# A helical minibinder against a Bacillaceae DUF2487 protein

A tryptophan on a strand, followed closely by a proline-bearing loop, is the landmark of this site on a DUF2487 family protein from Bacillaceae. Beside it runs a helix that mixes polar side chains with leucines.

Target sequence: MKWIYNDIDQYVQAKEYIDTAVMALVPFAFDDDESLKKYAFQSEAMYILMSQIEKQYKGRVLLLPVYHYPKQNTLESETERLNNMIDQMHEQQPFQHTLLFTFDNKWRKQQRHLNAELIWLPAPTEGDLNQVETQQILQSQANELQTLIQDQWQS

Starting binder, 65 residues: RRRRRRRRRALYLLRLYRSVRERIRRNGDKSGASLKFLANVQSAILEFVRDNDDDELFRLFIYFF

Backbone model:
Amino acid sequence: MKWIYNDIDQYVQAKEYIDTAVMALVPFAFDDDESLKKYAFQSEAMYILMSQIEKQYKGRVLLLPVYHYPKQNTLESETERLNNMIDQMHEQQPFQHTLLFTFDNKWRKQQRHLNAELIWLPAPTEGDLNQVETQQILQSQANELQTLIQDQWQS
Amino acid sequence: RRRRRRRRRALYLLRLYRSVRERIRRNGDKSGASLKFLANVQSAILEFVRDNDDDELFRLFIYFF
Repeated sequence: MKWIYNDIDQYVQAKEYIDTAVMALVPFAFDDDESLKKYAFQSEAMYILMSQIEKQYKGRVLLLPVYHYPKQNTLESETERLNNMIDQMHEQQPFQHTLLFTFDNKWRKQQRHLNAELIWLPAPTEGDLNQVETQQILQSQANELQTLIQDQWQS
Repeated sequence: RRRRRRRRRALYLLRLYRSVRERIRRNGDKSGASLKFLANVQSAILEFVRDNDDDELFRLFIYFF
């Protein structure tokens, strides 16, 4: 299920079976033009990966809206904001697993402070999402990520 | 357990590396995008091994590379 109008009716009817929330953490910045291209590419790549996870696990996963944060903010402050959101969400819907995905390895230092499981991924190279090579890279990430998530659920 | 989580993470990175490397070999990939991504995965493995100071992960890294 995705956090979109057409899926929310299905989520409400099936929410006892949806035990996992998934959220991507995506930075944005208005630095130089090259950095804008990088952030936009990685944002699209992350959404493709999250969409494949949601598609694979439709009966179990709710894909939440992307968490966008300014690149210049401290991750300590973003952790506090995320925890407030996660705690409020768990008061109404106590998901058994809340998974946060990021390409930014600086989040690894926040893992012990987050009220969710952080899954850091190697960032894809900047490329053309229409090219087969780029799609194959993302497919390789998605295949191995599915195994990682299944292992997470079995723990 | 933090150790079990670290082992799952390490195995994910190593499997991803192998998967991308085999795809490059199989397809004869000439573009720089796949090679750059493979280098990024390798860097992630090296950083992960260094940050965790785990002899088992270090031995897996040496064997794999």

All structures and binding effects here are computed from models of the interface, not measured. Each candidate is compared with the parent sequence, the best design up to that point. Residues numbered above 100 belong to the target, and the rest to the binder.

## The target's helix and strand

The first candidate is Tyr12Phe + Leu16Phe. In the binder's first helix, Tyr12 rests on the target's Leu121, Glu144 and Leu148, and Leu16 on Pro122, Ser140, Gln141 and Glu144. The binder is predicted to underperform the parent sequence badly, with no reliable pose. A ring may crowd position 16, but this pair cannot separate the changes.

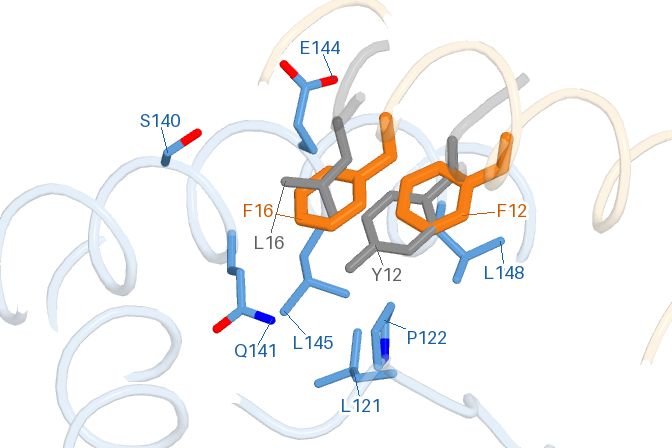
Tyr12Phe + Leu16Phe near Leu121, Pro122 and Glu144, with old side chains gray, new ones orange and target residues blue. The close-ups each come from a single predicted structure, whose polar contacts are dashed; the text goes by what most predictions agree on, which may be fewer bonds.

Next is Leu13Tyr + Ala44His. Leu13 touches Pro122, and Ala44, in the second helix, touches Trp120. If these are introduced, the predicted verdict is improvement, and both are kept. Each new side chain hydrogen-bonds to the backbone of Trp120, and His44 also lies against Trp120, Leu121 and Pro122. Polar rings probably suit a strand with backbone groups available for pairing.

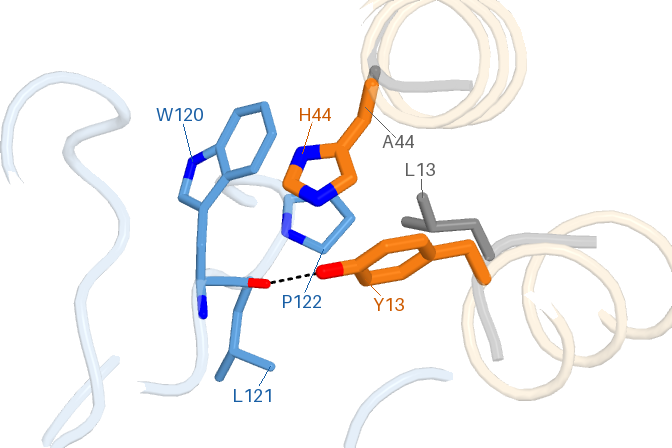
Leu13Tyr + Ala44His beside Trp120, Leu121 and Pro122.

Tyr12Asp + Asn40His replaces a ring that now also reaches Leu145, and an amide bonded to the backbone of Ala123. Predicted affinity drops steeply, and the binder finds no convincing position. A carboxylate among leucines and next to Glu144 is a likely liability, though His40 may contribute.

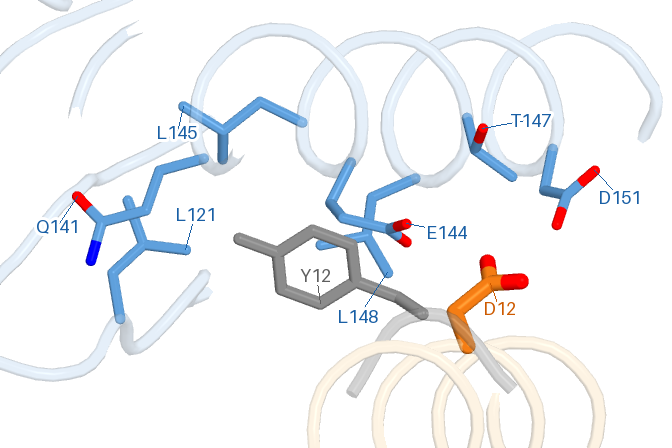
Tyr12Asp among Leu121, Glu144, Leu145 and Leu148.

## Around the edges of the site

In Arg8Tyr + Ala33Gln, the old arginine lies on Asp151 and the alanine's backbone bonds to Thr125. This candidate performs like the parent sequence in the model and is set aside. Tyr8 still meets Asp151, while Gln33 gains contacts with Glu133, Thr134 and Ile137. Lys30, Ser31 and Asn40 lose hydrogen bonds, which may cancel the gain.

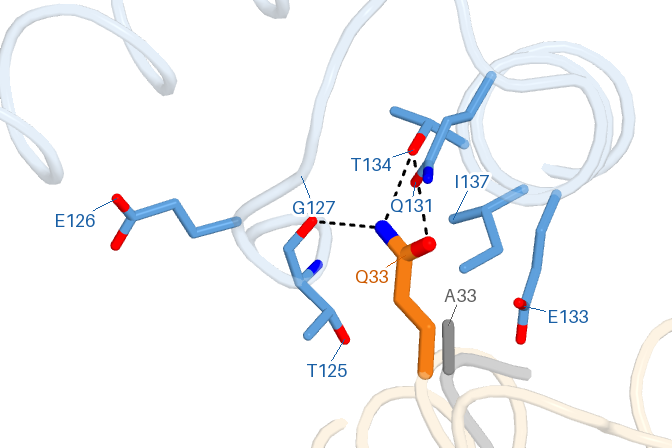
Ala33Gln near Thr125, Glu133, Thr134 and Ile137.

Ser19Thr + Phe48Tyr alters two marginal contacts: Ser19 grazes Ser140 and Glu144, and Phe48 grazes Arg108. The computed verdict is impairment, with an uncertain pose. Such faint contacts do not explain the loss.

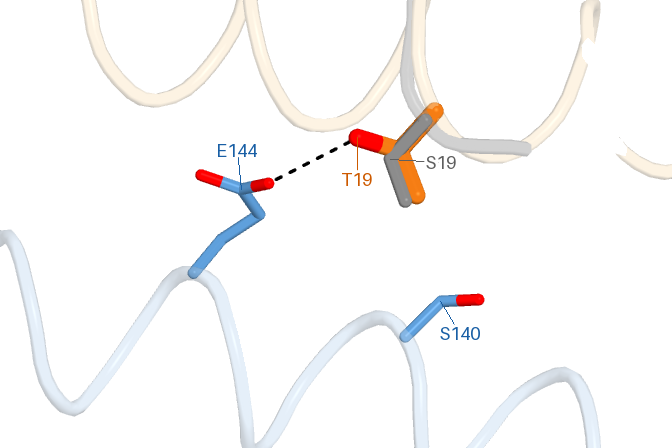
Ser19Thr facing Ser140 and Glu144.

## The leucine patch and its neighbors

Arg1Ser + Tyr12Phe pairs a terminal residue that has no lasting contact with the ring on Leu121, Glu144, Leu145 and Leu148. Predicted affinity goes up, and this becomes the parent sequence. Phe12 keeps the same partners, and Ser1 stays free. Shedding the hydroxyl may suit the leucines, although Ser1 could share the credit. Since Phe12 is acceptable here, Leu16Phe is the likelier culprit in the first candidate.

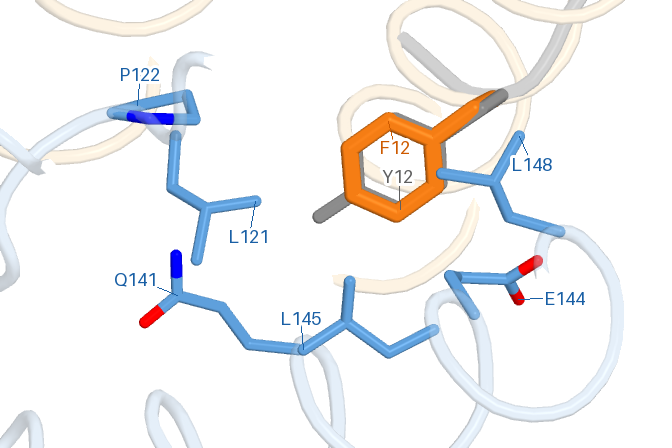
Tyr12Phe against Leu121, Glu144, Leu145 and Leu148.

Arg15His + Val41Phe follows. Arg15 forms a salt bridge with Glu144 and leans on Thr147, while Val41 touches Pro122. The binder is expected to match the parent sequence, which stays. His15 only brushes Glu144, but Phe41 reaches Trp120 as well as Pro122, so added packing may offset the lost salt bridge.

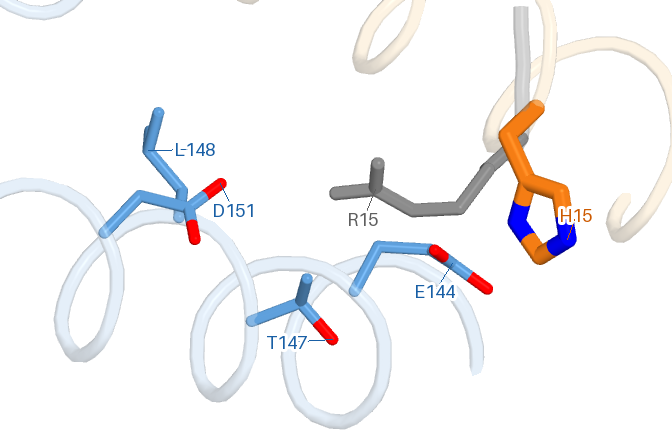
Arg15His near Glu144 and Thr147.

Arg15His + Ser34Trp changes the same arginine along with a serine that skims Glu133 and Ile137. The modelled verdict is severe impairment, and no dependable pose emerges. His15 was tolerated alongside Phe41, so suspicion falls on the bulk of Trp34, though the salt bridge also goes uncompensated here.

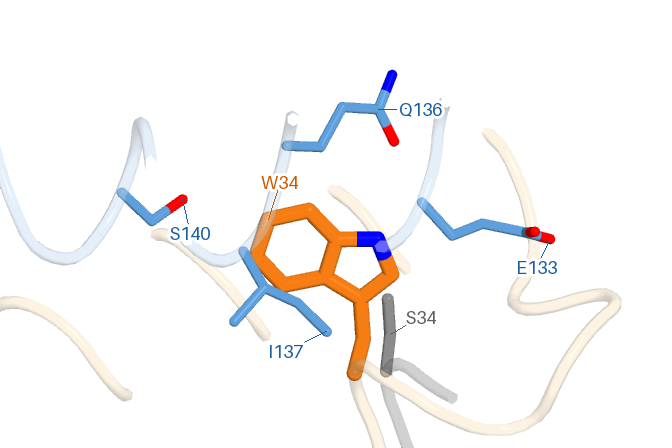
Ser34Trp near Glu133 and Ile137, with the variant laid onto the earlier design's pose.

## The ends of the contact surface

Ala33Tyr + Glu47Ile changes both ends of the second helix. Ala33 sits on Thr125, while Glu47 bonds to Asn105, pairs with Arg108 and touches Trp120. Under these changes, predicted affinity falls sharply and the placement becomes unreliable. Isoleucine cannot make glutamate's polar bonds, and tyrosine may fit poorly where flexible glutamine was accepted.

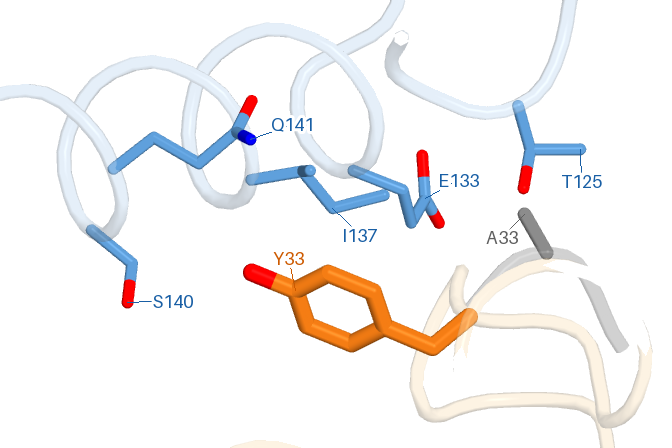
Ala33Tyr near Thr125, Glu133 and Ile137.

Arg8Ser + Lys30Gly shortens an arginine touching Asp151 and Gln152, and a loop lysine that just reaches Glu133. The candidate is predicted to perform like the parent sequence and is not kept. Ser8 hydrogen-bonds to Asp151, Gly30 makes no stable contact, and Arg4 and Arg5 pick up the target's C-terminus. These peripheral contacts seem interchangeable.

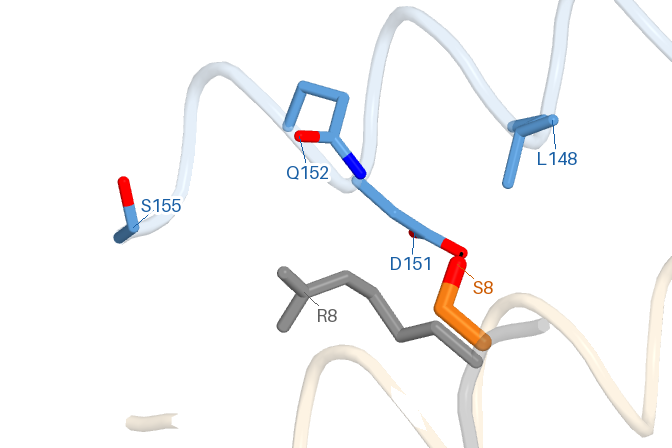
Arg8Ser beside Asp151 and Gln152.

## The tryptophan and the proline loop

With Ala33Pro + His44Thr, the residues replaced are the alanine on Thr125 and the histidine spanning Trp120, Leu121 and Pro122. The predicted verdict is impairment. Pro33 preserves the backbone bond to Thr125 and adds Glu133, but Thr44 misses Leu121. Threonine may cover the strand too thinly, though an effect of proline on the helix remains possible.

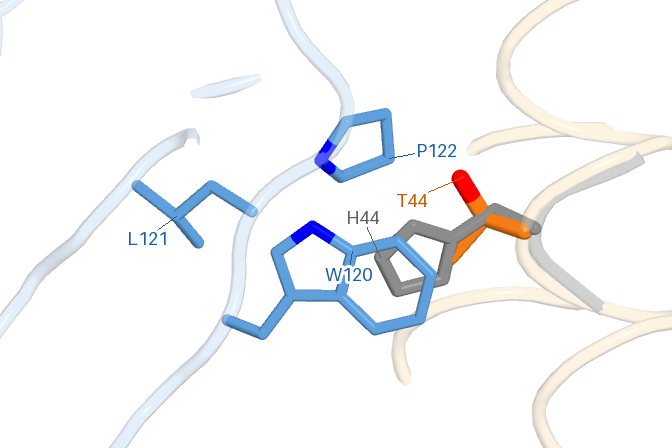
His44Thr beside Trp120, Leu121 and Pro122.

Val20Phe + His44Gln changes that histidine again, together with a valine in faint contact with Ser140. Computed affinity goes far down. Phe20 presses on Ile137, Ser140 and Gln141, and Gln44 bonds to the backbone of Ala123 but loses Leu121. Meanwhile, Ala33 and Phe37 lose their backbone bonds to Thr125, suggesting that the new contacts shift the binder out of its seat.

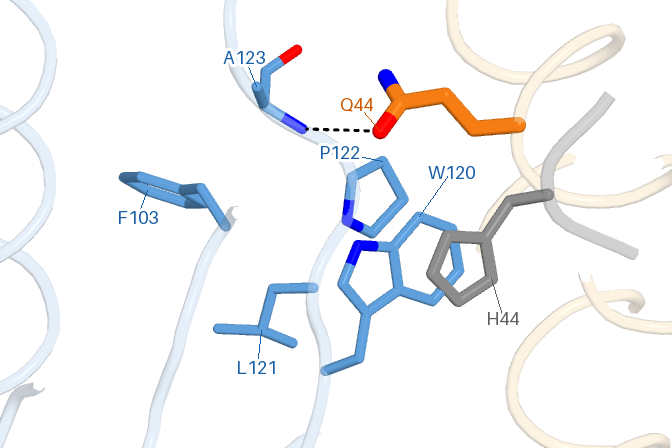
His44Gln near Trp120, Pro122 and Ala123.

Asn40Thr + Leu46Val exchanges the amide bonded to Ala123's backbone and a leucine with no regular target contact. The binder is predicted to outperform the parent sequence, and both changes carry forward. Thr40 gives up the hydrogen bond and rests on Pro122, while Val46 stays clear of the target. A compact side chain with a methyl group plausibly suits the proline ring, although Val46 could help indirectly.

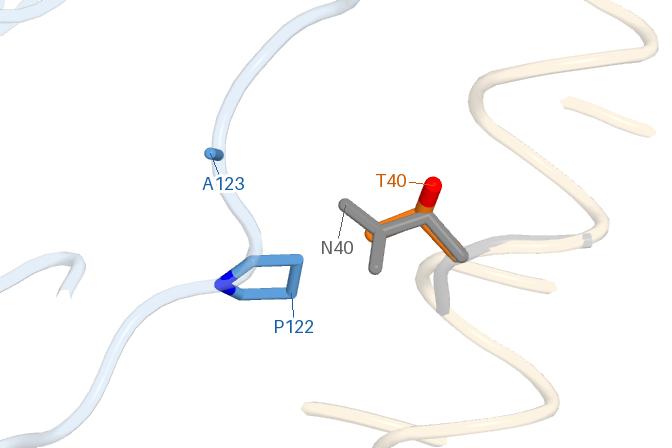
Asn40Thr next to Pro122 and Ala123.

## Along the strand and out to the rim

In Arg9Ile + Asn27Phe, Arg9 pairs with Glu117, bonds to the backbone of Leu118 and touches Ile119 and Leu148. Asn27 has no consistent partner. The modelled verdict is improvement, giving a new parent sequence. Ile9 only grazes Leu118 and Leu148, Phe27 brushes Gln136, and Ser19 gains a hydrogen bond to Ser140. These light contacts leave the gain largely unexplained.

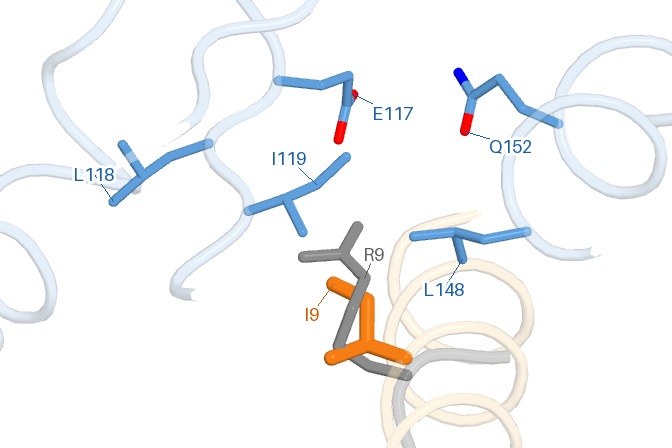
Arg9Ile near Glu117, Leu118 and Leu148.

Tyr13Trp + Val41Gln replaces the tyrosine bonded to Trp120's backbone and the valine on Pro122. Predicted affinity goes down a long way. Trp13 keeps the bond and spreads over Trp120, Leu121 and Pro122, yet Gln41 hardly reaches Pro122 and Thr40 loses it. The larger ring may displace its neighbors, or a polar amide may be unsuitable where valine and phenylalanine both fit.

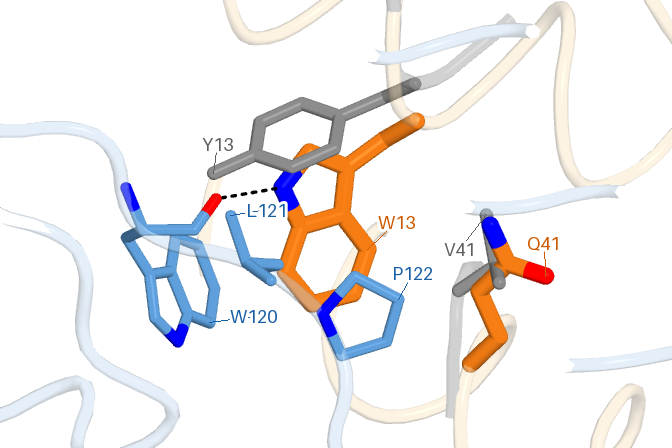
Tyr13Trp + Val41Gln around Trp120, Leu121 and Pro122.

Arg8Ala + Asp55Pro trims the arginine on Asp151 and Gln152 and alters a third-helix residue with no persistent contact. The binder is expected to perform like the parent sequence, which is retained. Ala8 skims Leu148, Asp151 and Gln152, and Pro55 remains off the interface. Position 8 again appears permissive.

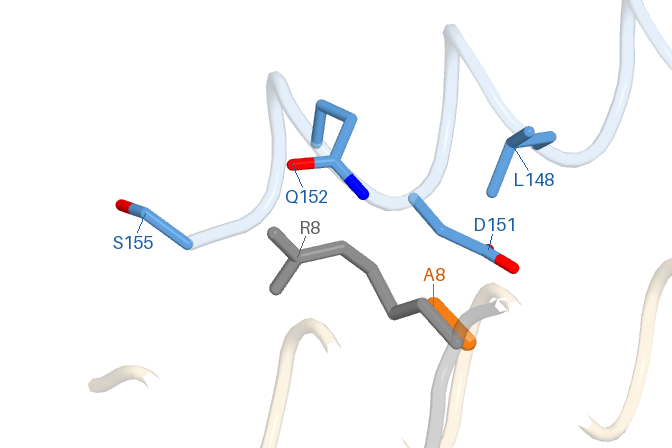
Arg8Ala near Leu148, Asp151 and Gln152.

## What this target wants from a binder

The best design carries Arg1Ser + Arg9Ile + Tyr12Phe + Leu13Tyr + Asn27Phe + Asn40Thr + Ala44His + Leu46Val. It is predicted to bind far better than the starting binder, with a confidently modelled interface.

Final sequence: SRRRRRRRIALFYLRLYRSVRERIRRFGDKSGASLKFLATVQSHIVEFVRDNDDDELFRLFIYFF

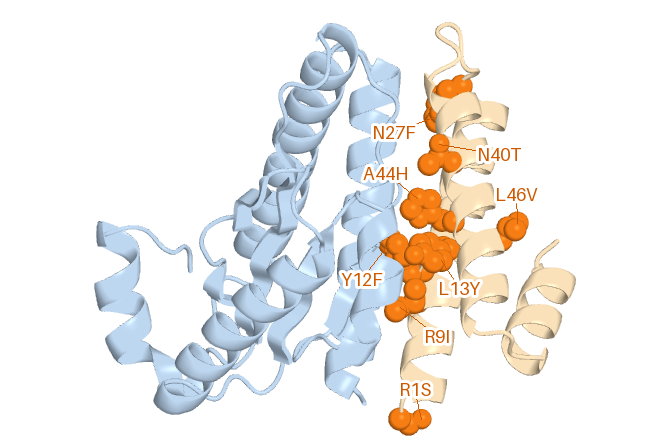
The final complex, with the target pale blue, the binder pale orange and side chains that differ from the start as orange spheres.

The predictions favor close coverage of the target's Trp120, Leu121 and Pro122. That means polar rings at binder positions 13 and 44, with tyrosine bonding to the strand's backbone and histidine lying across it. Around Pro122, they favor Leu16, Phe37, a compact Thr40 and a nonpolar residue at 41. Position 12 suits phenylalanine, set against the target's leucines.

Charged residues frame this center: Arg5 pairs with the target's Glu117, Arg15 with Glu144, and Glu47 and Asp51 with Arg108. Backbone bonds from positions 33 and 37 hold Thr125, while position 8 accepts varied side chains.

Because the changes came in pairs, the cautions are inferences. The predictions argue against an acid at 12, larger rings at 13, added bulk at 16, 20 or 34, a polar side chain at 41, and giving up His44 or Glu47. Extra contacts appear worthwhile only when the existing ones stay in place.